The starting design is a nanobody set against an HPr family phosphocarrier protein from Haloferacales.

Target sequence: MERVVTVVPEDGLHARPAAKFVETAGEYEARVTVEPVDESRPAVAADSMLAVTGLGIKGGNSVKLVADGDDAEAVLDALEAVLTETVDESQ

Starting nanobody: QVQLVESGGGSVQAGGSLRLSCAASGNTFGILYMGWFRQGPGKEREGVASINIPKGIAYYTDSVKGRFTISQDNAKNTIYLQMNSLKPEDTAMYFCAGEQKSYDSDGDVLFSIYWGRGTQVTVSS

This is the structural model for those sequences.
């Protein structure tokens, strides 16, 4: 099951937005990967902080999420919500 | 707080095999990923293989698929990298990495990244 999401947080997949994304992915049983839509980098495990931050995804970039497992739709819904929320740097 | 120690590096002829080990010690609660990175002469460090410790799911970079196998022994807090059909291009310093989840006093999630000192692998033609 696949979903394309445009990343809203200005920091992209770095710092607190990345930590929230990775924690959320890890709460589900599905195997989840994330990759830039332009395929400039290979897909990586969505529940690895090192792998996700290594992609260099910025706000306004689009990513493809791929989930395989019984809870695939649920994890994609949760991850899309994380990627489309505005996050303040004051935290 | 977590120490990672690699072993098993060395020199081997092309076509040979080596098995790397990485043992984690210290406060290992919450380790989610362990894996292998490598840095060859004049190259950037690149990911080789990783494993999600609780789920047992392994990931590999394309250039090692079918030749390298990552595995774990959770009783020993150790991962292994079985490297078969080695090529001169596999020559590099191999680093173990670990990723640990914890929570701060406010309940916010934190991720800590740990690196070993590396073990040299040299493959001669």

Residues are numbered sequentially along each chain, not by an antibody scheme. Every structure and effect described here is computed, and none has been confirmed by experiment.

The nanobody's CDR3 lies along the target's helices. Its Val109 and Phe111 cover a patch formed by the target's Ala19, Val22, Glu23 and Met49, while Tyr103 hydrogen-bonds to Glu23 and Asp108 forms a salt bridge with Arg16. Also in CDR3, Glu99 hydrogen-bonds to the target's Ser48 and the backbone of Met49 and Leu50. The binder's Ile113, with framework residues Phe37 and Trp115, surrounds Leu50.

Tyr33 of CDR1, with Asn52 and Lys55 of CDR2, makes polar contacts to the target's Asp47. Further along CDR2, Ile57 and Tyr59 rest against the target's Arg31. Each step makes one substitution in the nanobody and is compared with the baseline, the best design up to that point.

## Step 1: Asp108 in CDR3

Changing aspartate 108 to serine leaves the ranking about the same. The aspartate forms a salt bridge with the target's Arg16, whereas serine makes no lasting contact. The charge pair seems to add little, perhaps because water competes well for both partners. The baseline keeps aspartate.

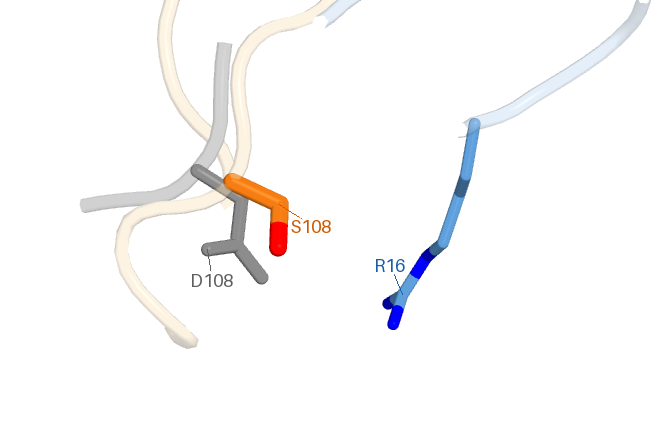
Aspartate 108 to serine near the target's Arg16, with the old side chain in gray, the new one in orange and target residues in blue. These views use one predicted model apiece and draw its polar contacts as dashes; the discussion ignores those that don't recur across predictions.

## Step 2: Asn52 in CDR2

With asparagine 52 to leucine, predicted affinity is essentially unchanged. Leucine leans against the target's Asp47 instead of hydrogen-bonding to it, and the binder's Tyr33 also loses its contacts with Asp47. Meanwhile, the backbone of the binder's Ala58 gains a hydrogen bond to the target's Arg31, which may offset the losses. Asparagine stays.

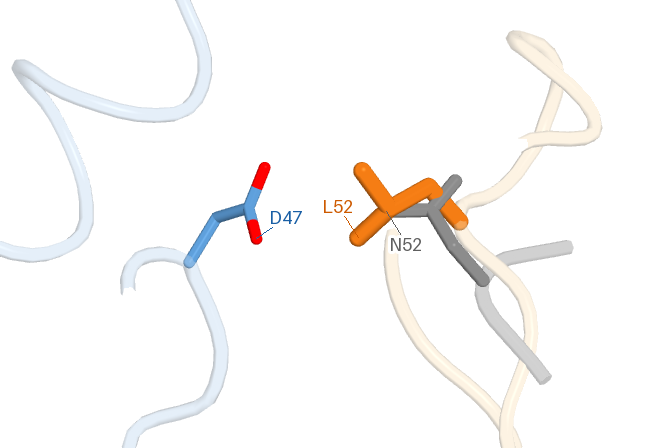
Asparagine 52 to leucine, shown with the target's Asp47.

## Step 3: Ile113 in CDR3

The substitution of isoleucine 113 to tyrosine ranks far worse. Isoleucine sits against the target's Leu50, but with tyrosine the model cannot place the nanobody reliably. A long ring with a polar tip may not fit among the hydrophobic side chains already gathered around Leu50. Isoleucine is retained.

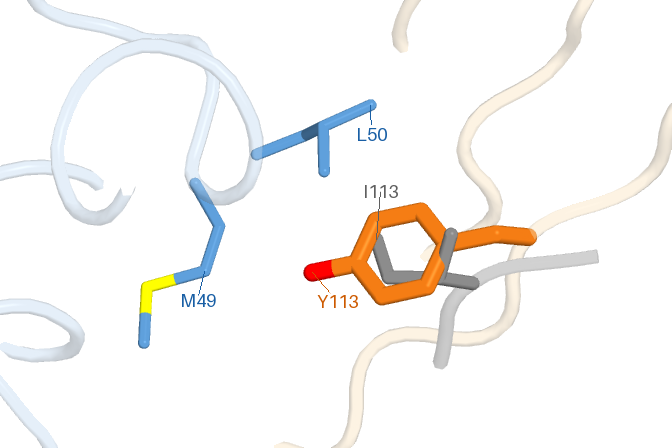
Isoleucine 113 to tyrosine beside the target's Met49 and Leu50.

## Step 4: Glu99 in CDR3

For glutamate 99 to lysine, the predicted effect is strongly negative. Glutamate hydrogen-bonds to the target's Ser48 and the backbone of Met49 and Leu50, while the lysine variant has no dependable docked arrangement. A carboxylate can accept hydrogen bonds from backbone NH groups and a lysine amine cannot, which probably explains the loss. Glutamate stays.

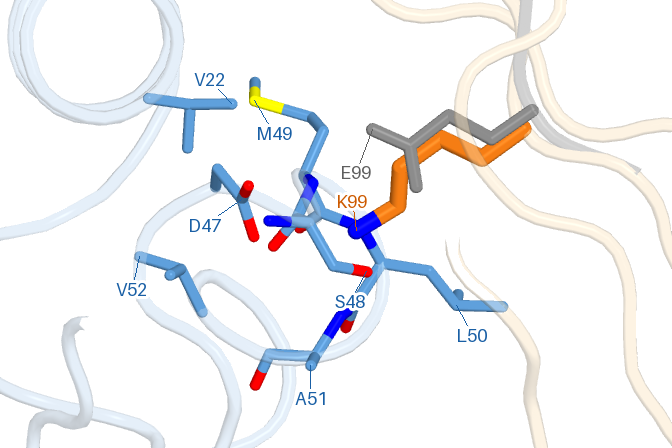
Glutamate 99 to lysine, with the variant laid onto the earlier design's pose, among the target's Val22 and Asp47 through Val52.

## Step 5: Tyr59 in CDR2

Tyrosine 59 to phenylalanine has a neutral predicted effect. The ring still lies against the target's Arg31 and Ala45, and now also reaches Thr33. This suggests that the ring supplies the useful contact and the hydroxyl is dispensable. The baseline keeps tyrosine.

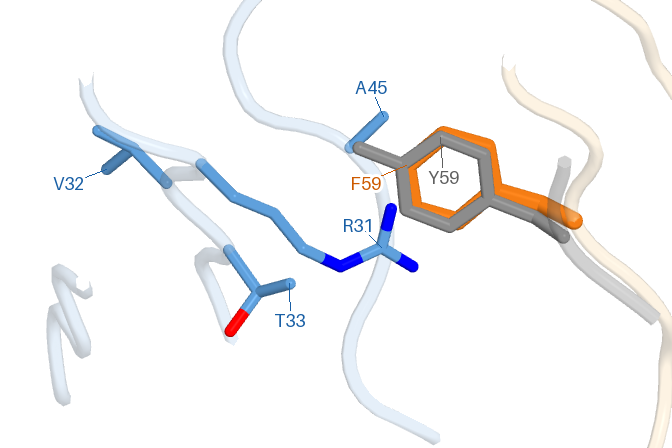
Tyrosine 59 to phenylalanine with the target's Arg31, Val32, Thr33 and Ala45.

## Step 6: Tyr59 in CDR2

Predicted affinity is lower after changing tyrosine 59 to lysine. The ring that meets the target's Arg31 and Ala45 is gone, and the modelled placement becomes uncertain. Since phenylalanine is tolerated, the likely causes are the missing flat surface and a new positive charge near an arginine. Tyrosine remains.

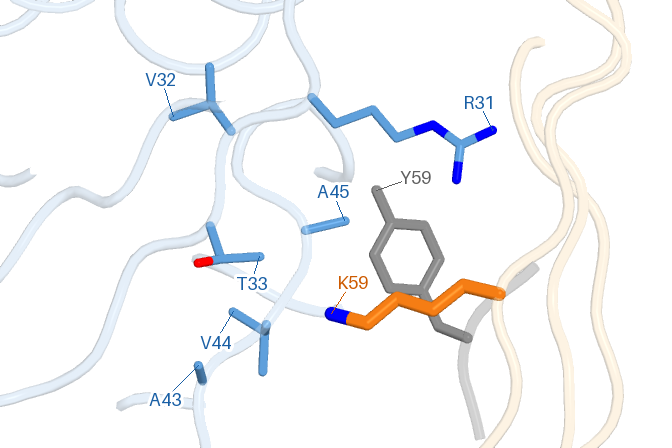
Tyrosine 59 to lysine near the target's Arg31, Thr33 and Ala45.

## Step 7: Ile57 in CDR2

Changing isoleucine 57 to phenylalanine ranks better. Isoleucine touches only the target's Arg31, whereas phenylalanine also reaches Ala30. Nearby, the binder's Lys55 gains a hydrogen bond to the backbone of the target's Ala25, and the Ala58 backbone gains one to Arg31. The benefit may come from CDR2 settling more closely as a whole. Phe57 enters the baseline.

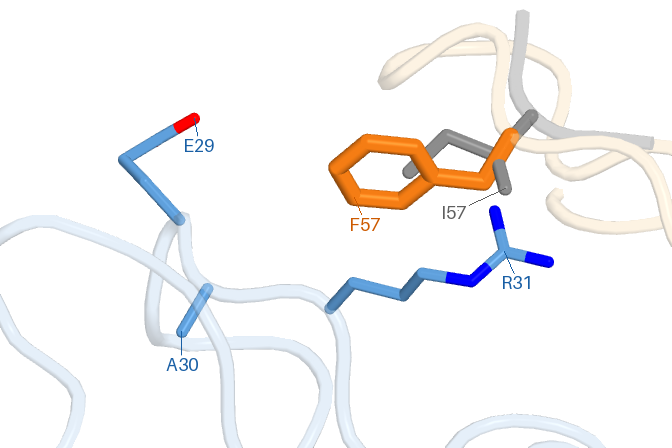
Isoleucine 57 to phenylalanine alongside the target's Glu29, Ala30 and Arg31.

## Step 8: Val109 in CDR3

With valine 109 to lysine, predicted affinity is much lower. Valine contacts the target's Ala19 and Glu23. Lysine forms a salt bridge with Glu23, but the Ala19 contact goes, as does the hydrogen bond from the binder's Tyr103 to Glu23. The long, charged side chain may displace Tyr103 from its partner, so a new salt bridge need not be a net gain. Valine stays.

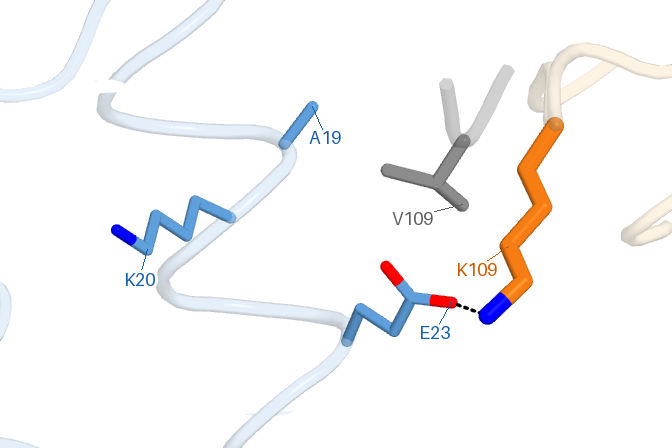
Valine 109 to lysine facing the target's Ala19, Lys20 and Glu23.

## Step 9: Phe57 in CDR2

Phenylalanine 57 to leucine ranks about level with the baseline. Leucine keeps the contact with the target's Arg31 but not Ala30. The binder's Lys55 gains a hydrogen bond to the Ala30 backbone, while its Tyr33 loses touch with the target's Ala45. A ring is apparently unnecessary here, and isoleucine's branching close to the backbone may simply fit less well. Phenylalanine is kept.

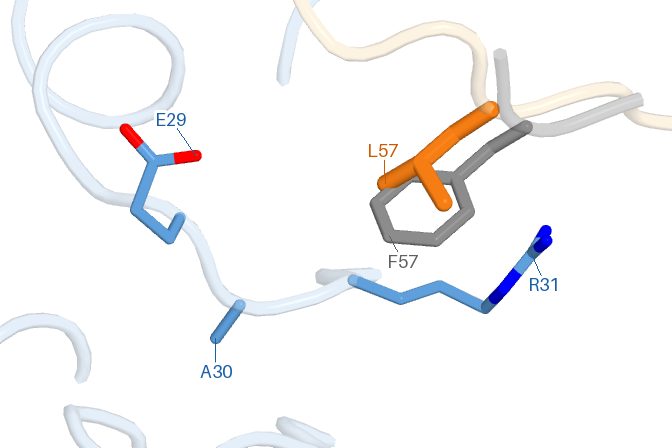
Phenylalanine 57 to leucine alongside the target's Glu29, Ala30 and Arg31.

## Step 10: Tyr103 in CDR3

The predicted effect of tyrosine 103 to tryptophan is negative. Tyrosine's hydroxyl hydrogen-bonds to the target's Glu23, which tryptophan only grazes. Tryptophan has a hydrogen-bond donor of its own, but it is presumably in the wrong place to reach the carboxylate. The baseline keeps tyrosine.

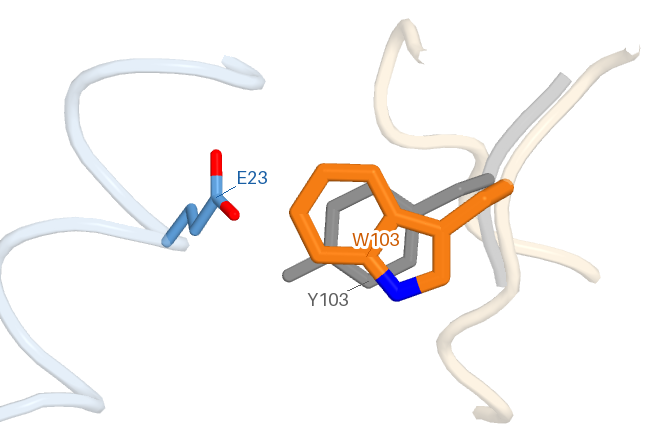
Tyrosine 103 to tryptophan with the target's Glu23.

## Step 11: Asp108 in CDR3

Changing aspartate 108 to glutamine makes little difference to the ranking. The salt bridge and close contact with the target's Arg16 give way to a glancing touch, and the binder's Lys55 loses its bond to the backbone of the target's Ala25. As with serine, the charge at 108 appears optional. Aspartate remains.

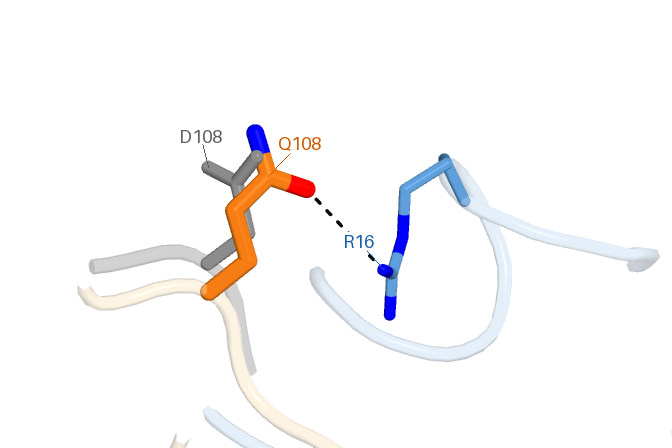
Aspartate 108 to glutamine near the target's Arg16.

## Step 12: Asn52 in CDR2

Asparagine 52 to proline ranks far worse. Asparagine hydrogen-bonds to the target's Asp47, while the proline variant yields no trustworthy model of the complex. Leucine gives up that same bond at no apparent cost, so the likelier problem is proline's rigid backbone and missing NH distorting CDR2. Asparagine stays.

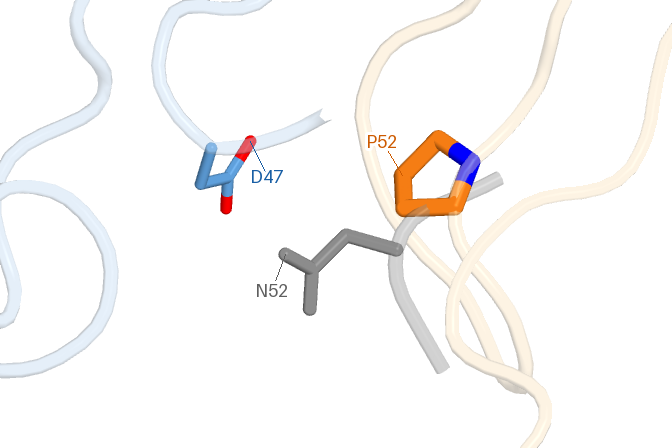
Asparagine 52 to proline, shown with the target's Asp47.

## Step 13: Phe111 in CDR3

Predicted affinity is far lower with phenylalanine 111 to asparagine. In this baseline the ring covers the target's Ala19, Val22, Glu23 and Met49, whereas asparagine merely brushes Met49. The binder also loses its Tyr103 bond to Glu23, its Val109 contact with Ala19 and its Lys55 bond to Ala25, although Tyr59 gains contact with the target's Thr33. The ring probably both buries a hydrophobic patch and positions its CDR3 neighbors. Phenylalanine is retained.

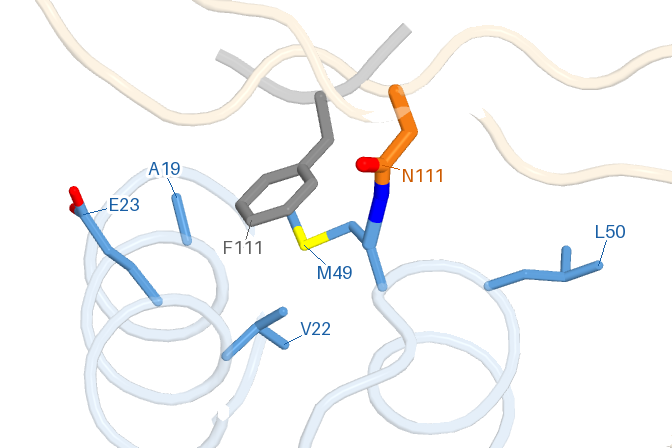
Phenylalanine 111 to asparagine among the target's Ala19, Val22, Glu23, Met49 and Leu50.

## Step 14: Pro54 in CDR2

For proline 54 to arginine, the predicted effect is positive. Proline makes no consistent target contact. Arginine hydrogen-bonds to the backbone of the target's Gly26 and Tyr28 and forms a salt bridge with Glu29. The binder's Lys55 also gains contact with Glu29 and a bond to the Ala30 backbone. A helix ends here, and its free carbonyls and the nearby acid plausibly suit a positive side chain. Arg54 joins the baseline.

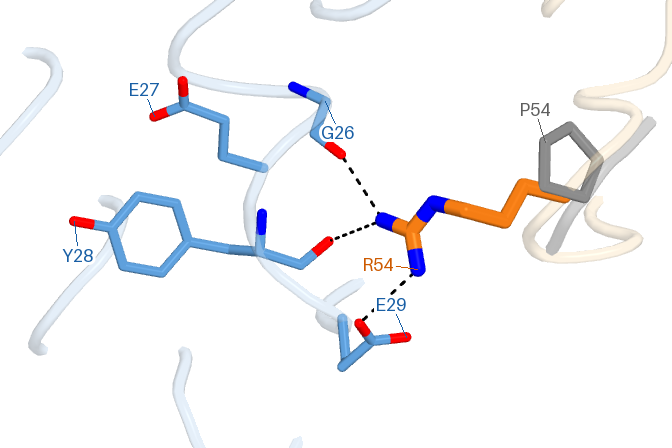
Proline 54 to arginine beside the target's Gly26, Glu27, Tyr28 and Glu29.

## Step 15: Lys55 in CDR2

The substitution of lysine 55 to tyrosine has a large negative predicted effect. Lysine bonds to the backbone of the target's Ala25, Tyr28 and Ala30, touches Gly26 and Glu29, and forms a salt bridge with Asp47. Tyrosine holds none of these, and the binder's Arg54 loses its bonds too. A new hydrogen bond from the binder's Tyr59 to the target's Arg31 does not compensate. The lysine amine seems to anchor this part of CDR2, and it stays.

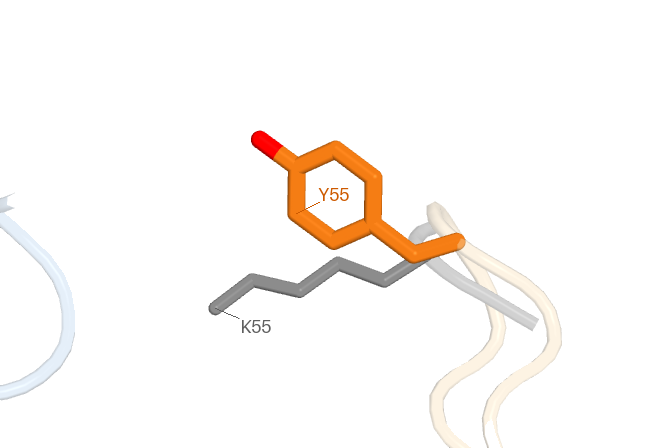
Lysine 55 to tyrosine, with the old binder laid onto the new pose and no target residue close enough to be drawn.

## Step 16: Leu32 in CDR1

Predicted affinity is higher with leucine 32 to threonine. Neither side chain makes sustained contact with the target, so the contacts do not explain the gain. An indirect effect on loop shape is possible. Thr32 is carried into the baseline.

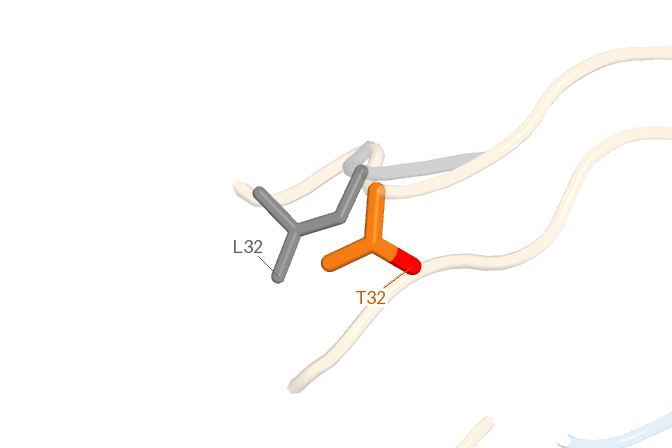
Leucine 32 to threonine, with no target residue close enough to be drawn.

## Step 17: Phe111 in CDR3

Phenylalanine 111 to tyrosine leaves predicted affinity about where it is. The ring still covers the target's Ala19, Val22 and Met49, and tyrosine adds a hydrogen bond to the Glu23 backbone. That bond may only repay the cost of taking a hydroxyl out of water. Set beside asparagine, this points to the ring as what matters. Phenylalanine is kept.

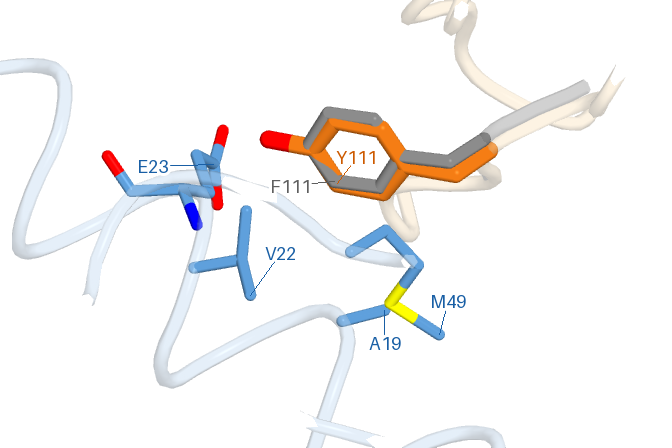
Phenylalanine 111 to tyrosine among the target's Ala19, Val22, Glu23 and Met49.

## Step 18: Val109 in CDR3

With valine 109 to alanine, the ranking holds steady. Alanine touches the target's Glu23 but not Ala19, and the binder's Tyr103 loses its snug fit against Glu23 while keeping the hydrogen bond. Lysine's penalty therefore probably comes from its length or charge, rather than from the lost Ala19 contact. Valine stays.

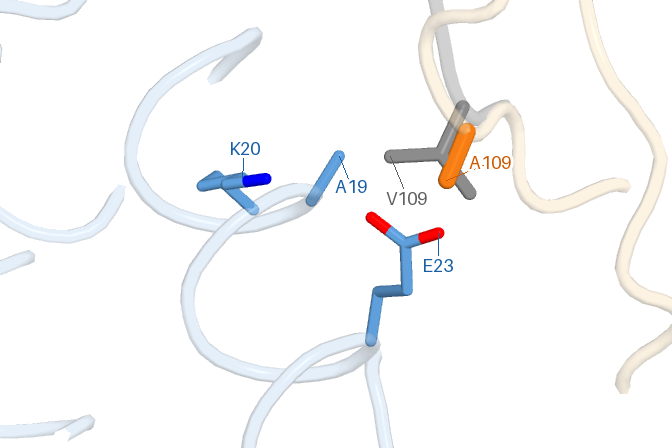
Valine 109 to alanine facing the target's Ala19, Lys20 and Glu23.

## The final design and what the target favors

The best design carries isoleucine 57 to phenylalanine, proline 54 to arginine and leucine 32 to threonine. It ranks far better than the start, and its interface is predicted with confidence.

Final nanobody: QVQLVESGGGSVQAGGSLRLSCAASGNTFGITYMGWFRQGPGKEREGVASINIRKGFAYYTDSVKGRFTISQDNAKNTIYLQMNSLKPEDTAMYFCAGEQKSYDSDGDVLFSIYWGRGTQVTVSS

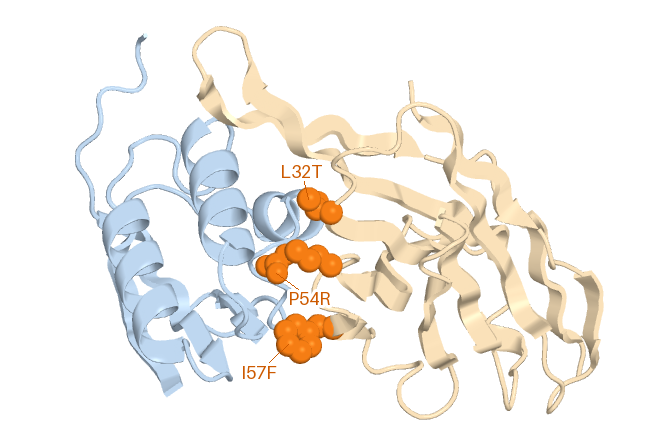
The whole final complex, with the target in pale blue, the binder in pale orange and the side chains that differ from the start as orange spheres.

The predictions favor positive side chains at binder positions 54 and 55, facing the target's backbone from Ala25 to Ala30 and its acidic Glu29 and Asp47. Beside the target's Arg31, they favor phenylalanine or leucine at binder position 57 and an aromatic ring at 59. In CDR3, they favor glutamate at 99 for the target's Ser48 to Leu50, tyrosine at 103 for Glu23, and a ring at 111 over Ala19, Val22 and Met49. Position 109 does well with a small nonpolar side chain, and 113 with isoleucine against the target's Leu50. Threonine is preferred to leucine at binder position 32, for unclear reasons.

The binder's Tyr33, Phe37 and Trp115 also contact the target, but their importance is untested. Position 108 tolerates losing its charge, and 52 tolerates leucine. The predictions argue against lysine at 59, 99 or 109, proline at 52, tyrosine at 55 or 113, tryptophan at 103, and a small polar residue such as asparagine at 111.